# Ranked variants of a nanobody against a phage envelope protein

Target, phage envelope protein: MFTLEQIKQAYDKVKTETDFAIYIQELIDLGIHGYDTFITDGRVVYYGDTDHEVSTAKKYEQLSVAATANKERFIESLVMHEGGQTDYYTFCQQASQSGIAKCRIDIIEMTSTYLTPEGDPIVIEKIPV

Starting nanobody, numbered sequentially like the target: EVQLVESGGGVVQPGRSLRLSCAASGFKISDFFMHWVRQAPGKGLEWIGIILTDGYTYYNPSLKSLVTISRDDSTNTLYLQMNSLRAEDTAIYYCARSVLRSGLGDGNWYWGKGTLVTVSS

The two are predicted to dock like this:
């Protein structure tokens, strides 16, 4: 079973944007099927093919998530962040205000999905390999 | 190899319409977020709009009434329709692919080479 220490060793090798594909391969090698990055507090939960999960510590105080998802408002936040107008924490604040709780990376499907607290997908994208 | 090749630029008179194409290879455009961006002479980049994997479109509010983004999944081609062109629409127009930032906080934009549109009488 994979451990948080093994994941940290893989993560510590990531220095640049091009290292992300290498990181994903190392997670595959550990038997990890995906991970959830929580917009609400910054923790990351890694999961595999069993009930085994490992979680990092939270990175900031929990953000409240709006009860009703607003896709248009979320897309505005995404475009601003991708254009360099906001830092990551600001993006998380905007995303939570738009009803988003987490981003799921599914390594089996090679998808990135932004989800509500109820698990409803709002935005899905393939991960390039 | 990922490639994006824009076409359809040229000289066009004010008030006319123009459709730009972006032929993509090495990936399926329906799997990623695709953008149109332009750069007028001596100006910074101006984002035009995005089309998501599910076909949802969102535009720069200042251009919303003048532009439409679409794609043809069977030909793997992205389109930008521009209407009522003005001299201020003179720019190099780029298509681009983006990836949403992951838990690592990075993204990777791949840009086409651009196509020049000159709106001139």
């Amino acid at each position: 079973m994979f451990t948080l220490e093994q994941i940290k060793q893989a993560y510590d090798k990531v220095k640049t944007e091009t290292d992300f594909a290498i990181y994903i391969q190392e997670l595959i090698d550990l038997g990890i099927h995906g991970y959830d990055t929580f917009i609400t507090d910054g923790r990351v939960v890694y999961y595999g093919d069993t009930d085994h999960e490992v979680s990092t510590a939270k990175k900031y105080e929990q953000l409240s998530v709006a009860a009703t998802a607003n896709k248009e408002r979320f897309i505005e936040s995404l475009v601003m962040h991708e254009g360099g107008q906001t830092d990551y924490y600001t993006f998380c604040q905007q995303a939570s205000q738009s009803g988003i709780a987490k981003c799921r990376i599914d390594i089996i499907e090679m998808t990135s999905t932004y989800l509500t607290p109820e698990g409803d997908p709002i935005v899905i994208e393939k991960i390039p390999v | 190899e990922v490639q994006l090749v824009e076409s359809g630029g040229g000289v066009v008179q004010p008030g006319r319409s123009l459709r730009l194409s972006c032929a993509a290879s090495g990936f399926k455009i329906s799997d990623f977020f695709m953008h149109w961006v332009r750069q007028a002479p001596g100006k910074g980049l101006e984002w035009i709009g995005i089309i998501l994997t599910d076909g949802y479109t969102y535009y720069n509010p200042s251009l919303k009434s003048l532009v439409t983004i679409s794609r043809d999944d069977s030909t793997n081609t992205l389109y930008l329709q521009m209407n009522s062109l003005r001299a201020e629409d003179t720019a190099i127009y780029y298509c681009a692919r983006s990836v949403l930032r992951s838990g690592l906080g990075d993204g990777n934009w791949y840009w086409g080479k651009g196509t020049l549109v000159t709106v001139s009488s």

All structures and outcomes below were computed, not measured, and real binding may differ.

Step 1. D54Q+R101G was applied to the starting design, the initial template. Binder Asp54 (CDR2) had formed a salt bridge with target Lys71, while Arg101 (CDR3) had no consistent partner. Taken together, the mutations appeared to strongly disfavor predicted binding. The variant could not be placed reliably on the target and was dropped. Losing the salt bridge may have mattered, but neither mutation was tested alone.

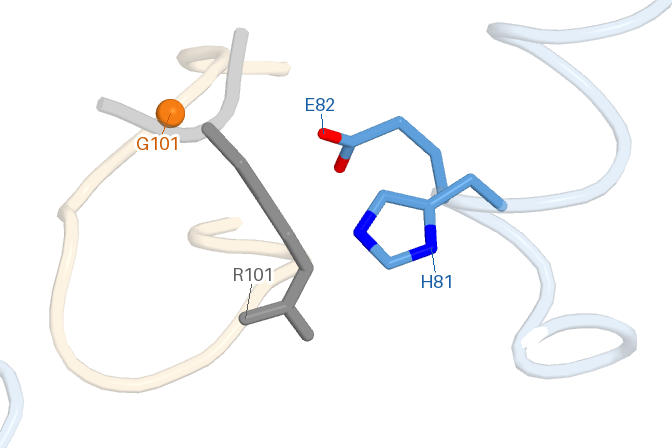
R101G overlaid on the template's pose near target His81 and Glu82, with the old side chain gray, the new residue orange and target residues blue. Each close-up shows one of several predicted models, with close polar atoms joined by dashes; the discussion ignores those that don't recur across predictions.

Step 2. F32W+L104I altered binder Phe32 (CDR1), which lay against target Lys126 and Pro128, and Leu104 (CDR3), which touched target Tyr11 and Phe20. With these mutations, binding was predicted to be compromised, so the template stayed. Trp32 kept the same partners, and Ile104 added target Val14 and Tyr23. The contacts did not explain the decline.

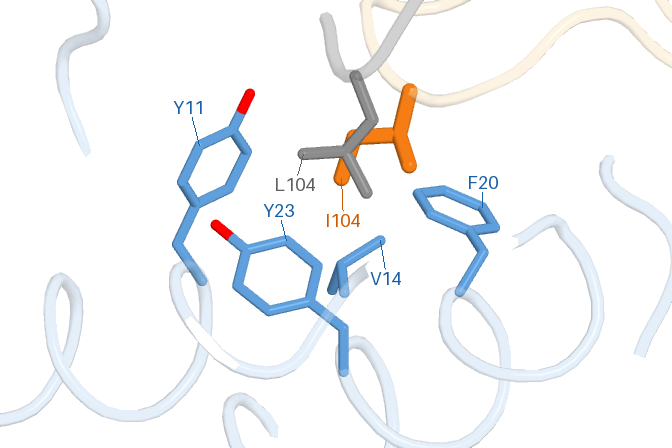
L104I beside target Tyr11, Val14, Phe20 and Tyr23.

Step 3. S102G+D106P changed CDR3, where binder Ser102 had only grazed target Tyr35 and Ile105, and Asp106 had no stable contact. The variant was expected to bind more tightly than the template, and replaced it. The Gly102 backbone hydrogen-bonded to target Thr37, and Pro106 met target His81. Glycine's flexibility or the removal of a negative charge may have helped the loop settle, though the two were not separated.

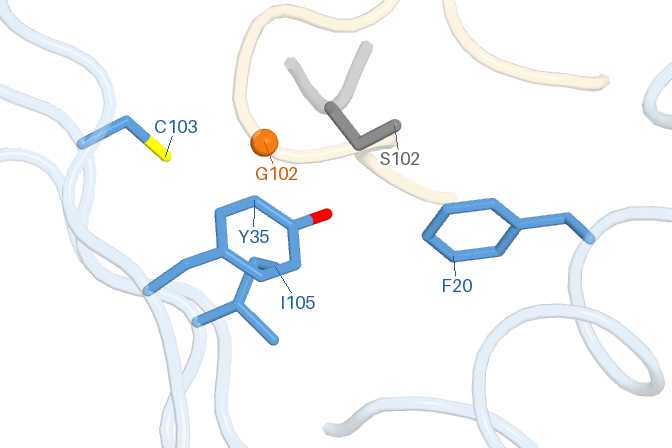
S102G near target Phe20, Tyr35, Cys103 and Ile105.

Step 4. P106K replaced the binder proline that rested on target His81. In predicted binding, the variant outperformed the template and was carried forward. Lys106 touched both His81 and Glu82 of the target. A long, positive side chain plausibly suited the neighborhood of that glutamate, although no salt bridge was seen.

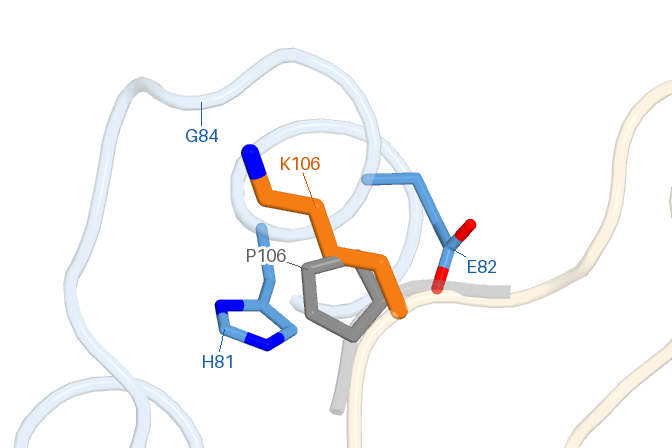
P106K with target His81, Glu82 and Gly84.

Step 5. R101W replaced binder Arg101, which by now leaned on target Phe20. Taken on its own, the mutation appeared to disfavor modelled binding and was not kept. Trp101 spread over target Val14 through Glu17 as well as Phe20, but binder Phe33 lost its backbone hydrogen bond to target Glu125 and its contact with Ile124. Accommodating the large ring may have disturbed CDR1.

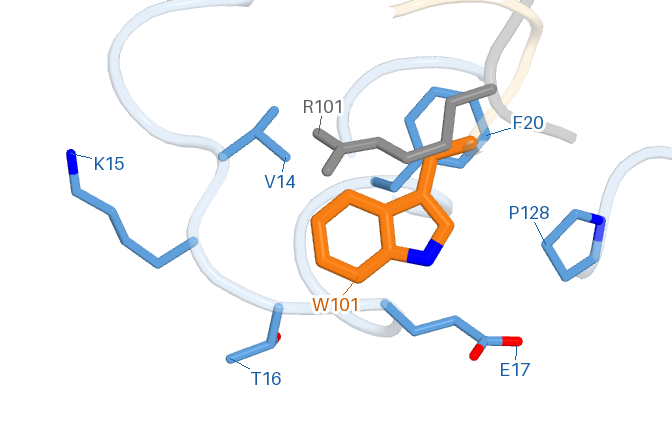
R101W with target Val14, Lys15, Thr16, Glu17 and Phe20.

Step 6. L100Q changed binder Leu100 (CDR3), which sat among target Leu78, Ser112, Tyr114 and Glu125 and hydrogen-bonded to the last through its backbone. With this mutation, binding was predicted to be severely compromised, and the template stood. Gln100 gained hydrogen bonds to target Glu82 and Tyr114 but stopped packing against Ser112 and Glu125, and CDR1 lost contacts too. The polar bonds apparently could not replace leucine's hydrophobic fit.

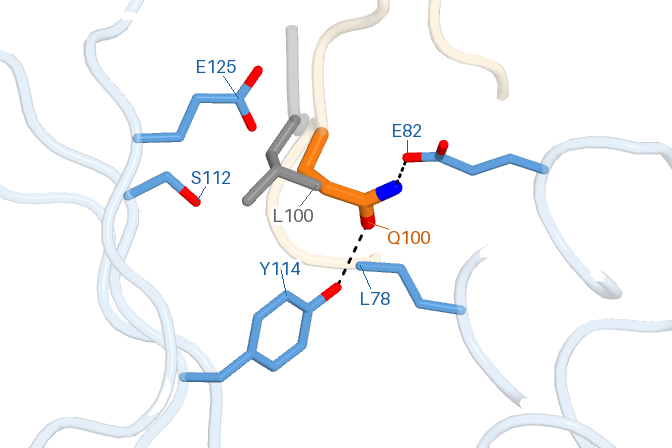
L100Q among target Leu78, Glu82, Ser112, Tyr114 and Glu125.

Step 7. L100I exchanged the same leucine, lodged against target Leu78 and Tyr114, for its isomer. The variant was expected to bind more weakly than the template and was set aside. Ile100 kept target Ser112, Tyr114 and Glu125 but missed Leu78, and binder Gly107 lost a backbone hydrogen bond to target Glu82. Shape thus seemed to matter alongside hydrophobicity, since isoleucine branches closer to the backbone.

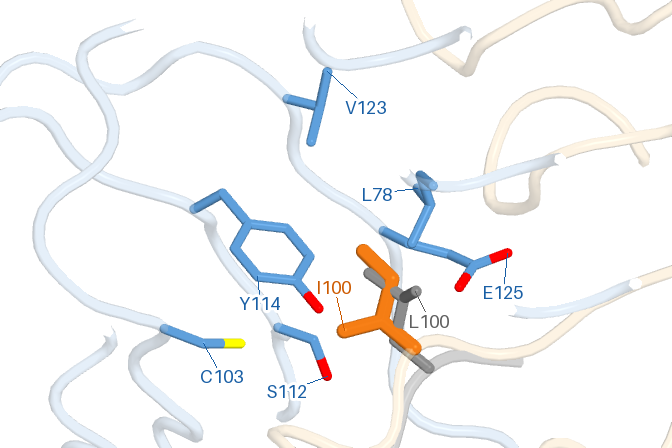
L100I among target Leu78, Ser112, Tyr114 and Glu125.

Step 8. L104F enlarged binder Leu104, then in contact with target Tyr11 and Tyr35. Its predicted standing was far below the template, which was retained. Phe104 kept target Tyr11 but traded Tyr35 for Phe20 and Tyr23, while binder Phe33 left target Ile124. Despite its aromatic surroundings, the rigid ring may have been too bulky to sit where leucine had.

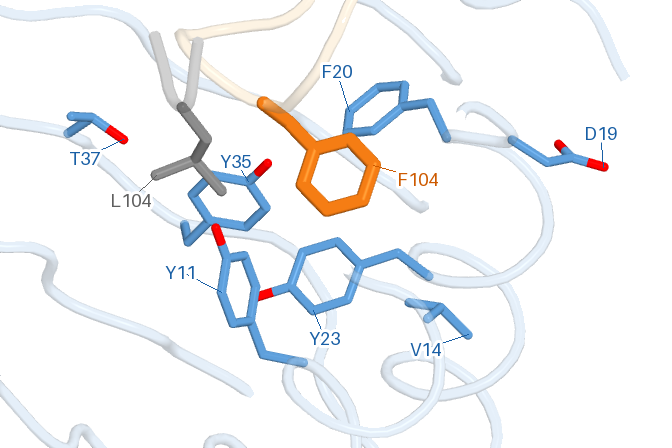
L104F with target Tyr11, Phe20, Tyr23 and Tyr35.

Step 9. F33W+V99S changed binder Phe33 (CDR1), which lay along the target strand from Val123 to Glu125, and Val99 (CDR3), which touched target Pro128. As a pair, the mutations appeared to strongly disfavor predicted binding and were discarded. Trp33 reached target Leu78 but left Ile124, Ser99 made only glancing contacts, and binder Asp31 lost its backbone pairing with target Lys126. A poorer fit along the strand was a plausible cause, though either mutation could have contributed.

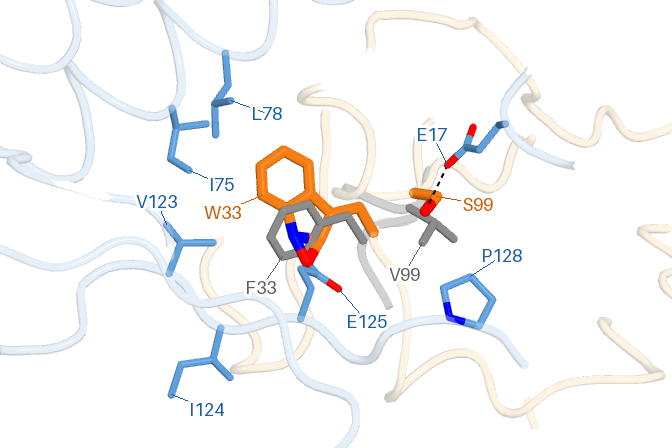
F33W+V99S with target Leu78, Val123, Ile124, Glu125 and Pro128.

Step 10. F33W+L104R again altered the binder phenylalanine on that strand, along with the leucine touching target Tyr11 and Tyr35. With both in place, binding was predicted to suffer greatly, leaving the template unchanged. Trp33 hydrogen-bonded to target Glu125 but again missed Ile124, and Arg104 touched only target Phe20. Extra bulk at the strand, a charge in an aromatic patch, or both may have been responsible.

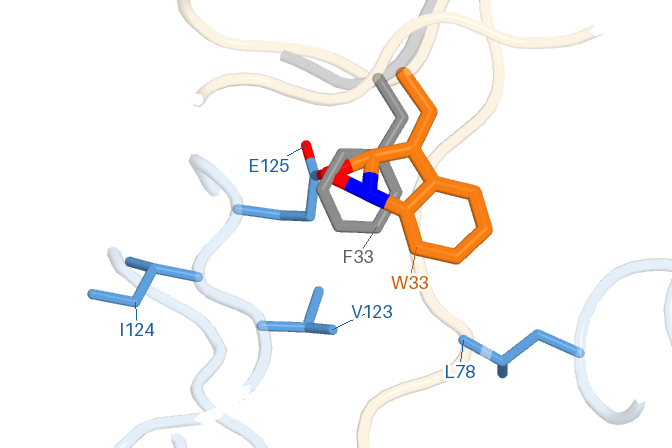
F33W beside target Leu78, Val123, Ile124 and Glu125.

Step 11. L52Q replaced binder Leu52 (CDR2), which nestled against target Ile75 and Val123. The variant was expected to bind far more weakly than the template and was rejected. No dependable binding geometry emerged, so new contacts could not be assigned. A polar amide was presumably a poor match for those two aliphatic partners.

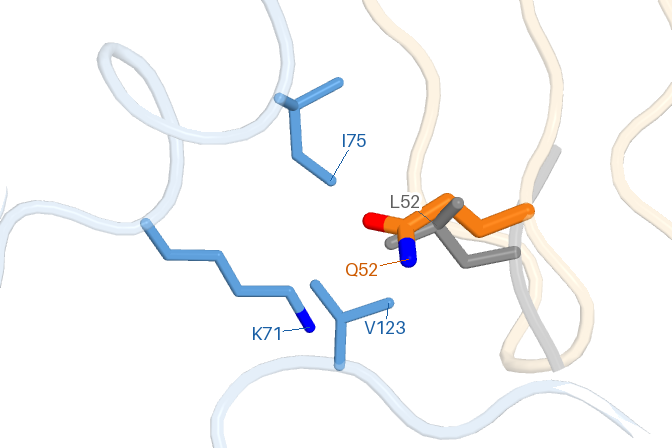
L52Q near target Lys71, Ile75 and Val123.

Step 12. L100T shortened the binder side chain that spanned target Leu78, Ser112, Tyr114 and Glu125. The variant was predicted to underperform the template by a wide margin and was not adopted. Thr100 retained only target Ser112 and Glu125, without the backbone hydrogen bond. Threonine was probably too short and polar for this site, consistent with the milder penalty for isoleucine.

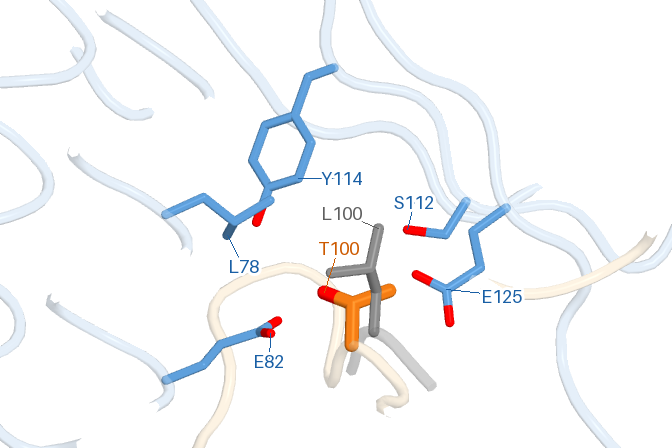
L100T among target Leu78, Ser112, Tyr114 and Glu125.

Step 13. S98H changed binder Ser98 (CDR3), which had only brushed target Glu125. Taken on its own, the mutation appeared to favor predicted binding, and the variant became the template. His98 lay against target Leu78 and Glu82 and hydrogen-bonded to the latter. The imidazole likely filled space beyond serine's reach while giving the carboxylate a partner.

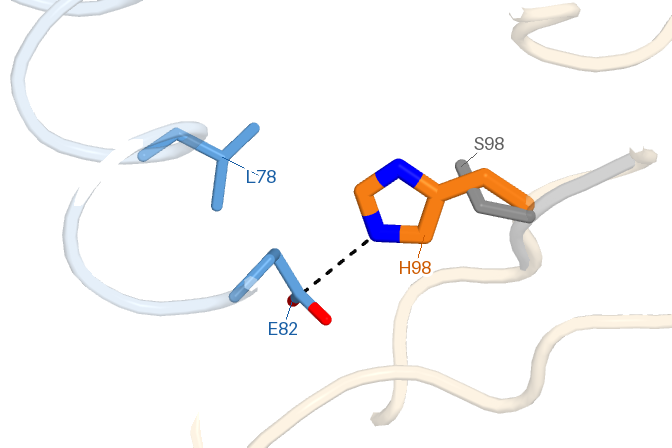
S98H with target Leu78 and Glu82.

Step 14. G102I+K106E replaced binder Gly102, whose backbone bonded to target Thr37, and Lys106, which touched target His81 and Glu82. With these mutations, binding was predicted to be heavily impaired, so the template remained. Ile102 contacted target Thr37, Tyr88, Phe91, Cys103 and Tyr114 but lost the hydrogen bond, while Glu106 merely skimmed target Glu17. Crowding of the loop and repulsion from target Glu82 were both possible causes.

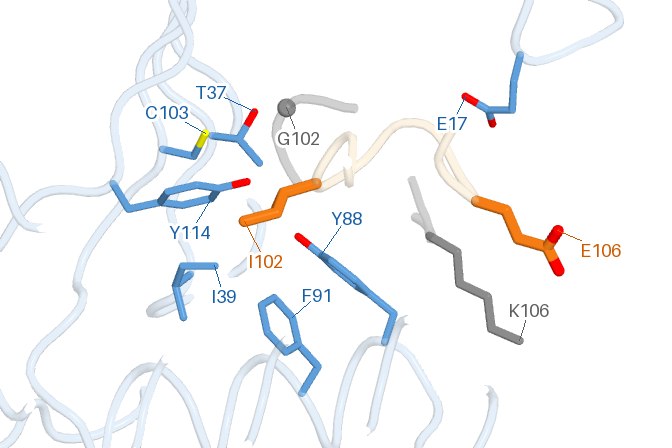
G102I+K106E, with the template overlaid on the variant's pose, near target Glu17, Thr37, Tyr88, Phe91 and Tyr114.

Step 15. G102N altered only the binder glycine bonded to target Thr37. The variant was expected to bind more weakly than the template and was not retained. Asn102 touched target Cys103 and Ile105 and hydrogen-bonded to Ser112, but the Thr37 bond vanished and binder His98 left target Leu78. A side chain here probably shifted the loop from a conformation that glycine allowed.

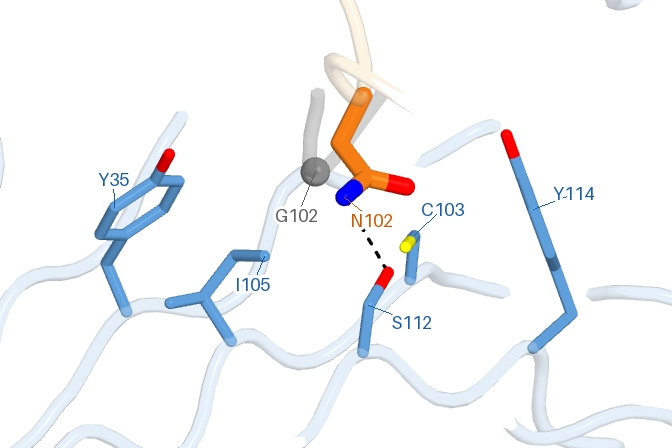
G102N with target Cys103, Ile105 and Ser112.

The highest-ranked design carried S98H+S102G+D106K and was predicted to bind far better than the starting nanobody.

Final sequence: EVQLVESGGGVVQPGRSLRLSCAASGFKISDFFMHWVRQAPGKGLEWIGIILTDGYTYYNPSLKSLVTISRDDSTNTLYLQMNSLRAEDTAIYYCARHVLRGGLGKGNWYWGKGTLVTVSS

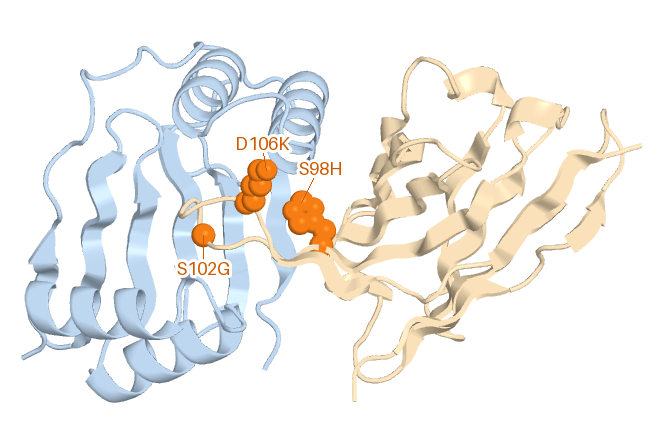
The final complex, with the target pale blue, the binder pale orange and side chains that differ from the start as orange spheres.

Overall, the predictions favored a binder with Asp31, Phe32 and Phe33 laid along target Val123 to Pro128, hydrophobic Leu52 against target Ile75, and Asp54 paired with target Lys71. In CDR3, they favored leucine at position 100 against target Tyr114, leucine at 104 among target Tyr11, Tyr23 and Tyr35, and glycine at 102 bonded through its backbone to target Thr37. Around target Glu82, they preferred a hydrogen-bonding histidine at binder position 98 and a lysine at 106. They disfavored polar residues at binder positions 52 and 100, branching near the backbone at 100, large aromatics at 101 and 104, and a side chain at 102, even where new contacts formed. Tryptophan at 33 and glutamate at 106 also ranked poorly, but were seen only alongside other mutations.